# Mutating a minibinder against a HEAT repeat-containing protein

The target is a HEAT repeat-containing protein from Actinomycetes.

Target sequence: MTVAGQDTEVVRALEALEDDRSSVRLRAALAIGTTPDPRYVDRLVERCATEPEFFVRDMLTWALTRHPVSLTLPALLRELRSGRAQARSQALHTLSKTGDRQVWPAITRELLTDADDEVARSAWRAAVVLVPEGQEPALATVLATQLGRGGGRRN

Starting binder sequence: LNKSLEEFVEIFKDLRELLKELDKKEPELFEMMLKSDDPLETYHKYHDYDDNEVLREYFSQLV

Structure prediction before any mutation:
Amino acid sequence: MTVAGQDTEVVRALEALEDDRSSVRLRAALAIGTTPDPRYVDRLVERCATEPEFFVRDMLTWALTRHPVSLTLPALLRELRSGRAQARSQALHTLSKTGDRQVWPAITRELLTDADDEVARSAWRAAVVLVPEGQEPALATVLATQLGRGGGRRN
Amino acid sequence: LNKSLEEFVEIFKDLRELLKELDKKEPELFEMMLKSDDPLETYHKYHDYDDNEVLREYFSQLV
Repeated sequence: MTVAGQDTEVVRALEALEDDRSSVRLRAALAIGTTPDPRYVDRLVERCATEPEFFVRDMLTWALTRHPVSLTLPALLRELRSGRAQARSQALHTLSKTGDRQVWPAITRELLTDADDEVARSAWRAAVVLVPEGQEPALATVLATQLGRGGGRRN
Repeated sequence: LNKSLEEFVEIFKDLRELLKELDKKEPELFEMMLKSDDPLETYHKYHDYDDNEVLREYFSQLV
């Protein structure tokens, strides 16, 4: 009975993540982060890729960080190769929040120079947080090539 | 680039610390939202920082 009750709560929360109203999606992400469950991880990652409201995406990121890294890291690393730009940028953003140095090799030159501005900026954020001591000049060289791409004028 | 290795290390170290401080604000905000009668209102009231602006300011030091 308790397991069945948890299944109902999980199903309701997953359904609420897809509600047309952003306030409902926000509360769903909040509820998920409050009571984590492994079954949420893939759905949180998918929702990050499609969620149009940035404040909901912030809450989805928080909810993901409430789950063990052993569950989230593989899913987030896979998203870095997604054909959807928002999937890549949100995964980079979430990875930067973990502070996990294991992620550094995944922050590639390709991501730092991604054609999508949000992906590139999220990669820069992750790189700054994660760069190993002594590798800052190499990172700075790559980032310097990016200053003219909308960042200095529009961002 | 005209900066020494030591200058780059200090710039990135400072930026990393700043970003980590900003990262601490979000969990505190979201925990506050858990206790709030109106989480969306709480988010808009207390979320007053922009990571992109922070990054732009520090990246200008690399040139």

All structures and effects on binding here are computed estimates, and none has been tested experimentally.

## Step 1: Phe8Ile

Per the model, Phe8Ile moves binding upward from the starting design, and this variant becomes the incumbent, the best design so far. In the binder's first helix, Phe8 rests against target Pro137 and Ala140, whereas isoleucine only grazes Ala140. The smaller side chain may fit more comfortably, though the contacts alone do not explain the gain.

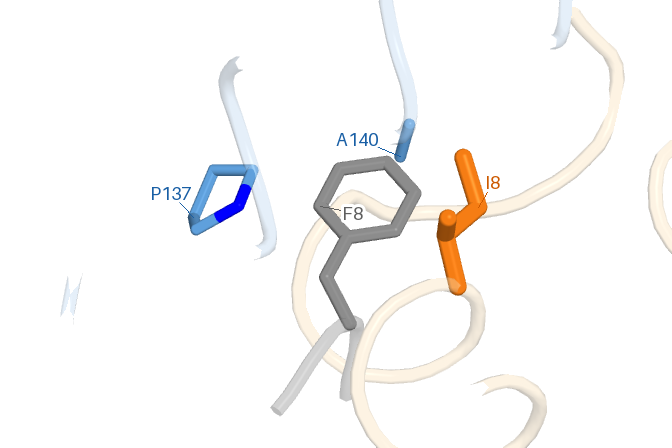
Phe8Ile, with the old side chain gray, the new one orange, and target Pro137 and Ala140 blue. The close-ups each come from a single predicted structure, whose polar contacts are dashed; the description keeps to bonds found in a majority of the models.

## Step 2: Leu5Asp

Leu5Asp probably boosts affinity, according to the model, and is carried forward. Both side chains lie against target Pro137, while binder Phe59 loses contact with target Leu147. No new interaction accounts for the improvement, although aspartate may suit a partly exposed position better than leucine.

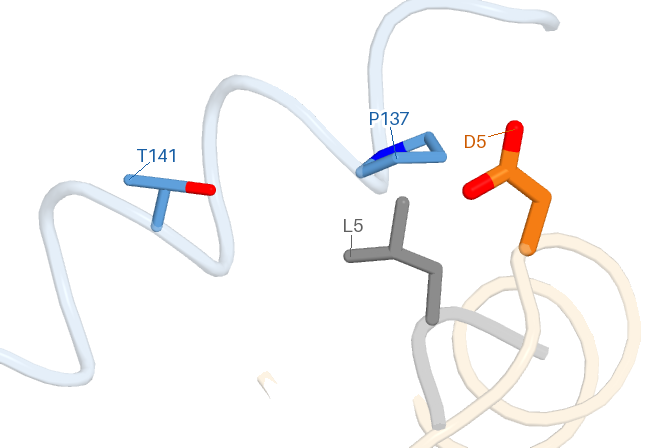
Leu5Asp beside target Pro137 and Thr141.

## Step 3: Glu26Arg

Predicted binding after Glu26Arg deteriorates sharply, so the incumbent stays. Glu26, in the binder's first helix, forms a salt bridge with target Lys97. Arginine pairs with target Asp58 instead, but brings positive charge close to Lys97. Complementing that lysine appears to matter more than pairing with the aspartate.

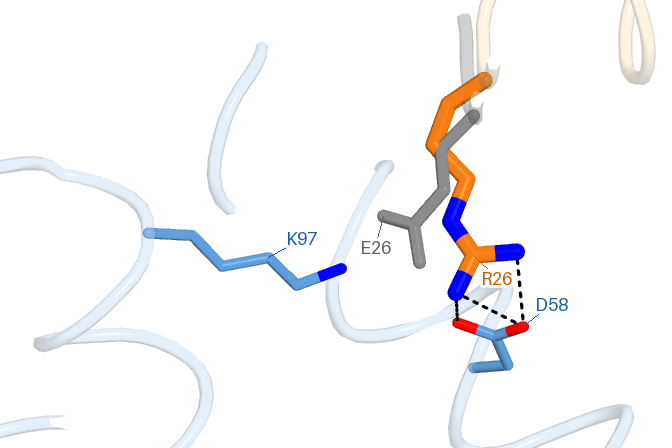
Glu26Arg with target Asp58 and Lys97.

## Step 4: Ile8Val and Phe59Ile

What Ile8Val and Phe59Ile produce is essentially unaltered predicted binding, and neither is kept. In the incumbent, Ile8 now reaches target Glu136, Pro137 and Ala140; valine gives up Pro137. In the binder's third helix, Ile59 keeps target Trp124 and Leu143 and trades Val128 for Leu147. Binder Arg16 also loses its salt bridge to target Glu136, at no evident net cost.

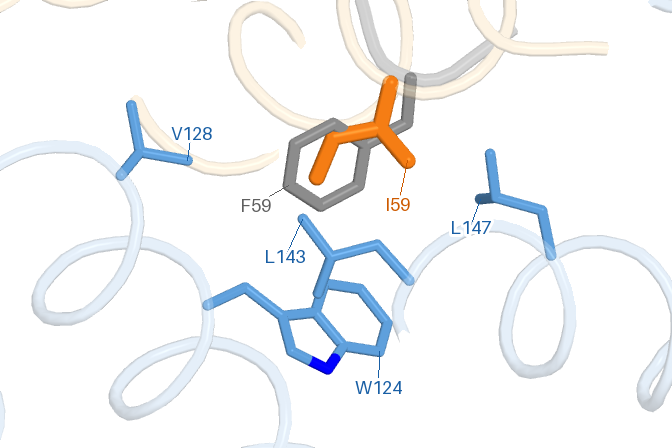
Phe59Ile among target Trp124, Val128, Leu143 and Leu147.

## Step 5: Arg16Ile

After Arg16Ile, the binder is expected to hold the target far more loosely than the incumbent does, so arginine stays. From the first helix, Arg16 lies along target Val128 and Val129, hydrogen-bonds to the Val128 backbone and pairs with Glu136. Isoleucine's side chain can make neither polar interaction, a plausible cause, but the variant cannot be placed reliably on the target.

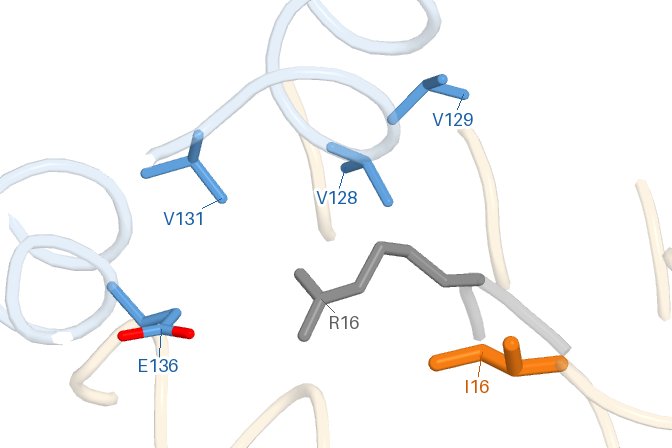
Arg16Ile, laid onto the earlier design's pose, with target Val128, Val129, Val131 and Glu136.

## Step 6: Ser60Ile

The Ser60Ile form grips the target about as tightly in the model and is set aside. Either side chain at this third-helix position only brushes target Leu147, so the added hydrophobic surface probably finds little to cover.

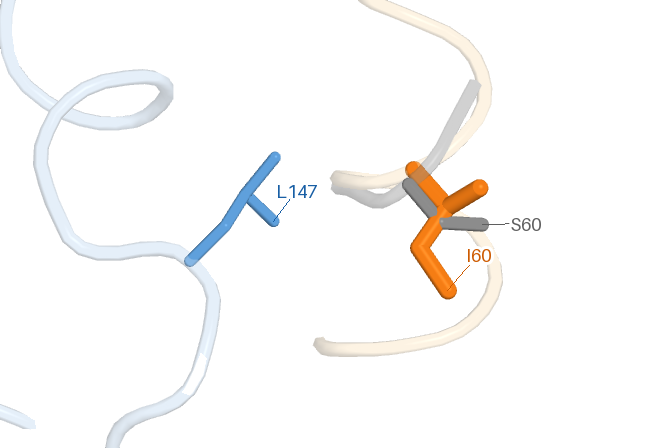
Ser60Ile near target Leu147.

## Step 7: Phe30Val and Phe59Leu

With Phe30Val and Phe59Leu, modeled binding moves upward, and both join the incumbent. In the binder's first helix, Val30 retains target Met59 and Trp62 and adds target Leu30. Binder Leu59 keeps target Trp124 and Leu143 but releases Val128. Elsewhere, binder His47 gains a hydrogen bond to target Asp58. Smaller hydrophobic side chains may let the helices settle better, but neither mutation can be credited alone.

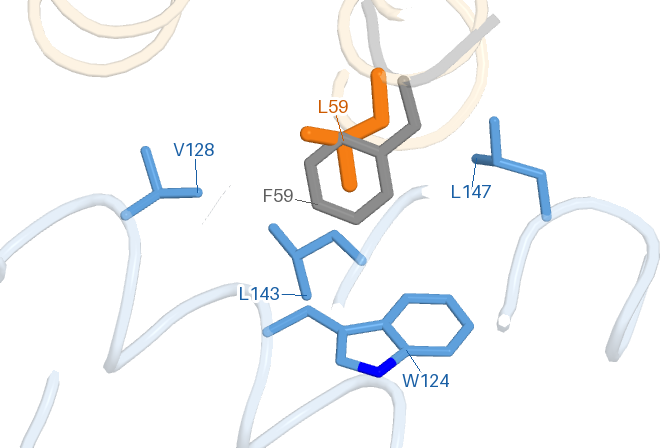
Phe59Leu among target Trp124, Val128, Leu143 and Leu147.

## Step 8: Tyr43Ile and Val63Phe

Per the model, Tyr43Ile with Val63Phe probably lowers affinity a great deal, and both are dropped. Tyr43, in the binder's second helix, contacts target Phe55, Asp58 and Met59 and hydrogen-bonds to Asp58. The binder's terminal Val63 touches target Leu147. Losing tyrosine's ring and hydroxyl could be costly, as could crowding at the terminus. The variant has no dependable modeled position, and the two causes cannot be separated.

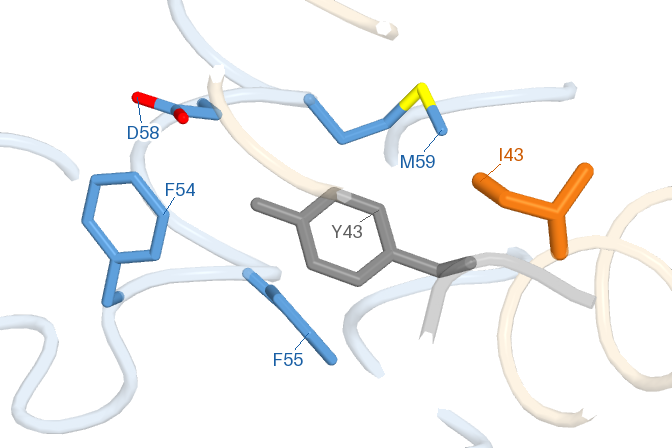
Tyr43Ile with target Phe54, Phe55, Asp58 and Met59.

## Step 9: Leu40Lys

Computed binding after Leu40Lys remains comparable, leaving the incumbent in place. Leu40, in the binder's second helix, sits against target Leu26 and Phe55. Lysine keeps Phe55, presumably through its hydrocarbon stem, and hydrogen-bonds to target Ser22, which may offset the loss of Leu26.

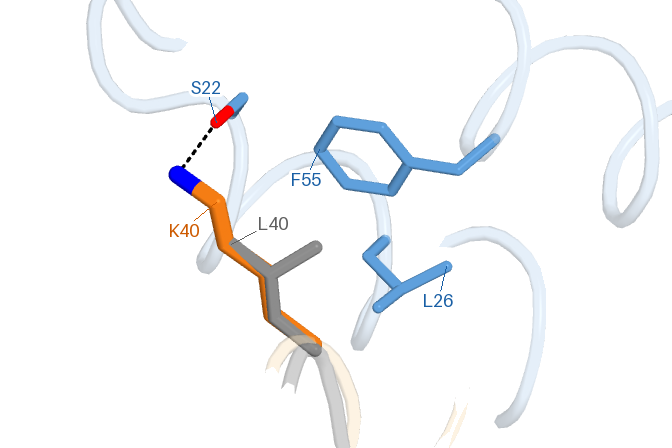
Leu40Lys with target Ser22, Leu26 and Phe55.

## Step 10: Leu18Ala and Pro27Glu

Leu18Ala and Pro27Glu together produce tighter predicted binding, and both are kept. Neither first-helix position touches the target consistently beforehand, and afterward Glu27 merely skims target Trp62, so direct contacts do not explain the result. Proline lacks the backbone hydrogen that helices use for bonding, and alanine favors helices, so the pair may steady the binder's fold.

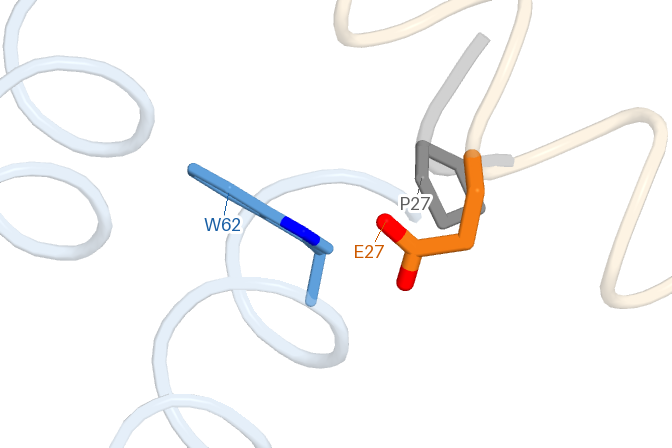
Pro27Glu near target Trp62.

## Step 11: Asn52Lys

After Asn52Lys, the binder is predicted to hold on about as tightly as the incumbent, which stays. Asn52, in the binder's third helix, hydrogen-bonds to target Glu118 and leans on Arg121. Lysine loses that bond and sets like charge beside Arg121. New packing elsewhere, including binder Phe12 against target Leu143, may compensate.

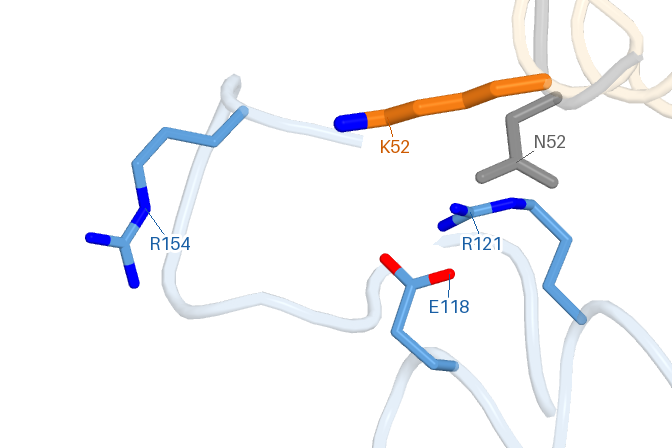
Asn52Lys with target Glu118, Arg121 and Arg154.

## Step 12: His47Lys and Asn52Tyr

The form carrying His47Lys and Asn52Tyr has much the same modeled grip and is not adopted. In a binder loop, Lys47 turns a glancing contact with target Asp58 into a salt bridge. Binder Tyr52 exchanges the hydrogen bond to target Glu118 for bonds to His93 and Ser122. Such polar groups must shed water to pair up, which may cancel their benefit.

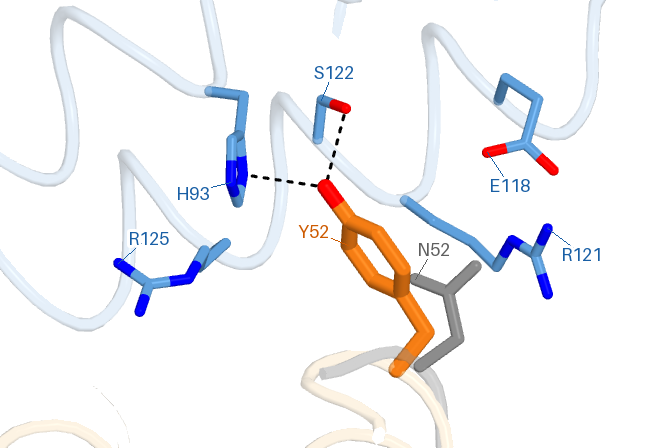
Asn52Tyr with target His93, Glu118, Arg121 and Ser122.

## Step 13: Leu55Ala

Per the model, Leu55Ala moves binding neither up nor down, and leucine is retained. Alanine still reaches target Arg125 from the third helix, but binder Asp23 and Asp51 lose their salt bridges to that arginine. Binder Phe12 gains contacts with target Val128 and Leu143, perhaps balancing the loss.

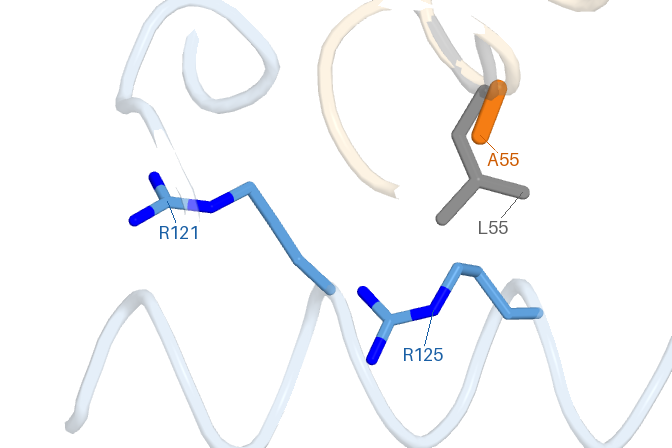
Leu55Ala beside target Arg121 and Arg125.

## Step 14: Leu22Phe and Leu40Lys

Leu22Phe with Leu40Lys probably does not alter affinity, the model suggests, so the incumbent stands. Binder position 22, in the first helix, makes no lasting target contact with either side chain. Binder Lys40 again keeps target Phe55 and bonds to Ser22 while giving up Ser23 and Leu26, consistent with the even trade in step 9.

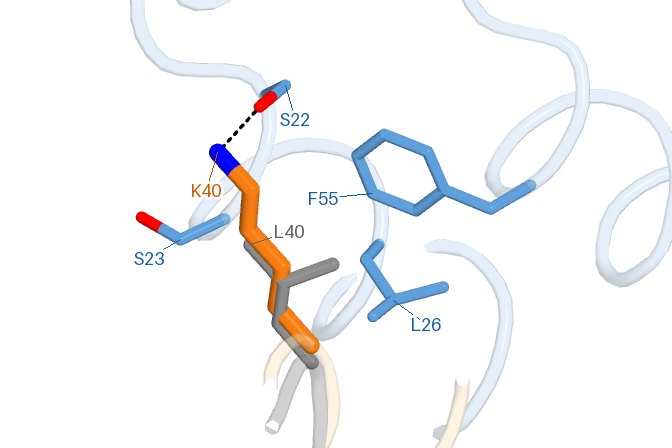
Leu40Lys with target Ser22, Ser23, Leu26 and Phe55.

## Step 15: Leu62Phe

Predicted binding after Leu62Phe remains comparable, and the mutation is left out. From the binder's third helix, the ring keeps leucine's contact with target Ala140 and extends to Leu143. Leucine apparently covers this patch well enough already.

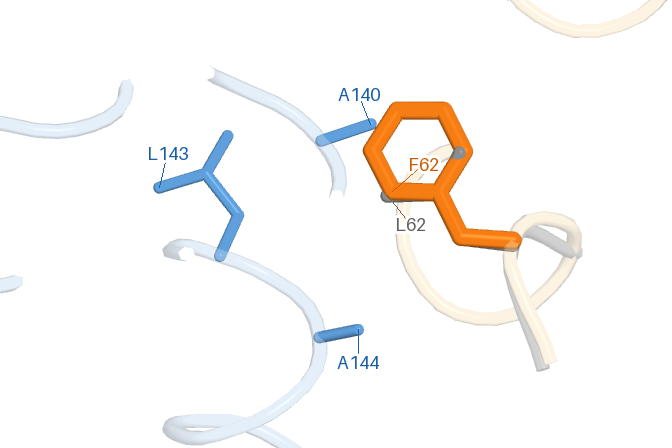
Leu62Phe beside target Ala140, Leu143 and Ala144.

## Step 16: Leu1Asn and Asp37Val

What Leu1Asn and Asp37Val yield is roughly unchanged computed binding, so neither is carried forward. At the binder's tip, Asn1 loses leucine's contact with target Ala140. Binder loop residue 37 keeps its hydrogen bond to target Arg27, probably because a backbone bond depends little on the side chain.

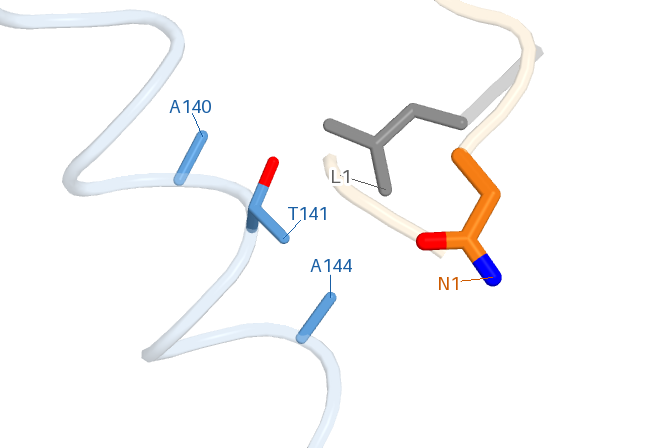
Leu1Asn with target Ala140, Thr141 and Ala144.

## The final design

The best design overall carries Leu5Asp, Phe8Ile, Leu18Ala, Pro27Glu, Phe30Val and Phe59Leu. It is predicted to bind far better than the start, and its interface is modeled with confidence.

Final sequence: LNKSDEEIVEIFKDLREALKELDKKEEELVEMMLKSDDPLETYHKYHDYDDNEVLREYLSQLV

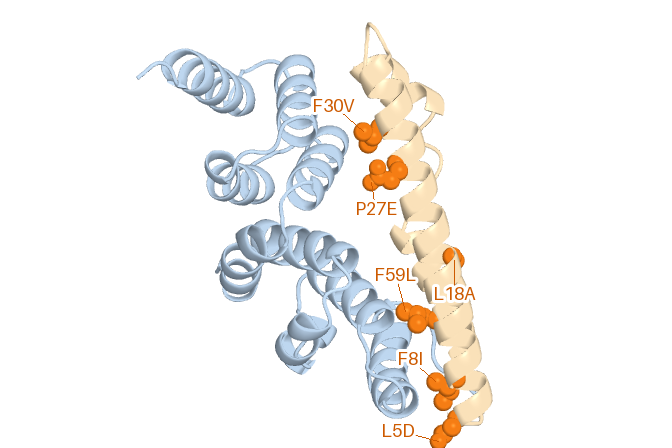
The final complex, with the target pale blue, the binder pale orange, and side chains that differ from the start as orange spheres.

## What this target wants from a binder

The predictions favor moderately sized hydrophobic side chains on two target surfaces. Binder Val30, Met33, Leu34 and Leu40 cover the patch formed by target Leu26, Leu30, Phe55, Met59 and Trp62. Binder Ile8, Leu59 and Leu62, alongside Phe12, cover the region around target Trp124, Ala140 and Leu143. Aspartate is preferred to leucine at binder position 5, and the helix-friendly pair Ala18 and Glu27 is also favored.

Among polar contacts, the predictions favor an acid at binder position 26, facing target Lys97, and arginine at binder position 16. That arginine's packing and hydrogen bond at target Val128 may matter more than its salt bridge, which the final design lacks. Binder Tyr43, bonded to target Asp58, also looks worth keeping, though it is never changed alone.

The changes to avoid are positive charge at binder position 26, isoleucine at 16, and Tyr43Ile combined with Val63Phe. Extra bulk at 60 or 62 and new polar contacts from 40, 47 or 52 are tolerated but bring no predicted gain.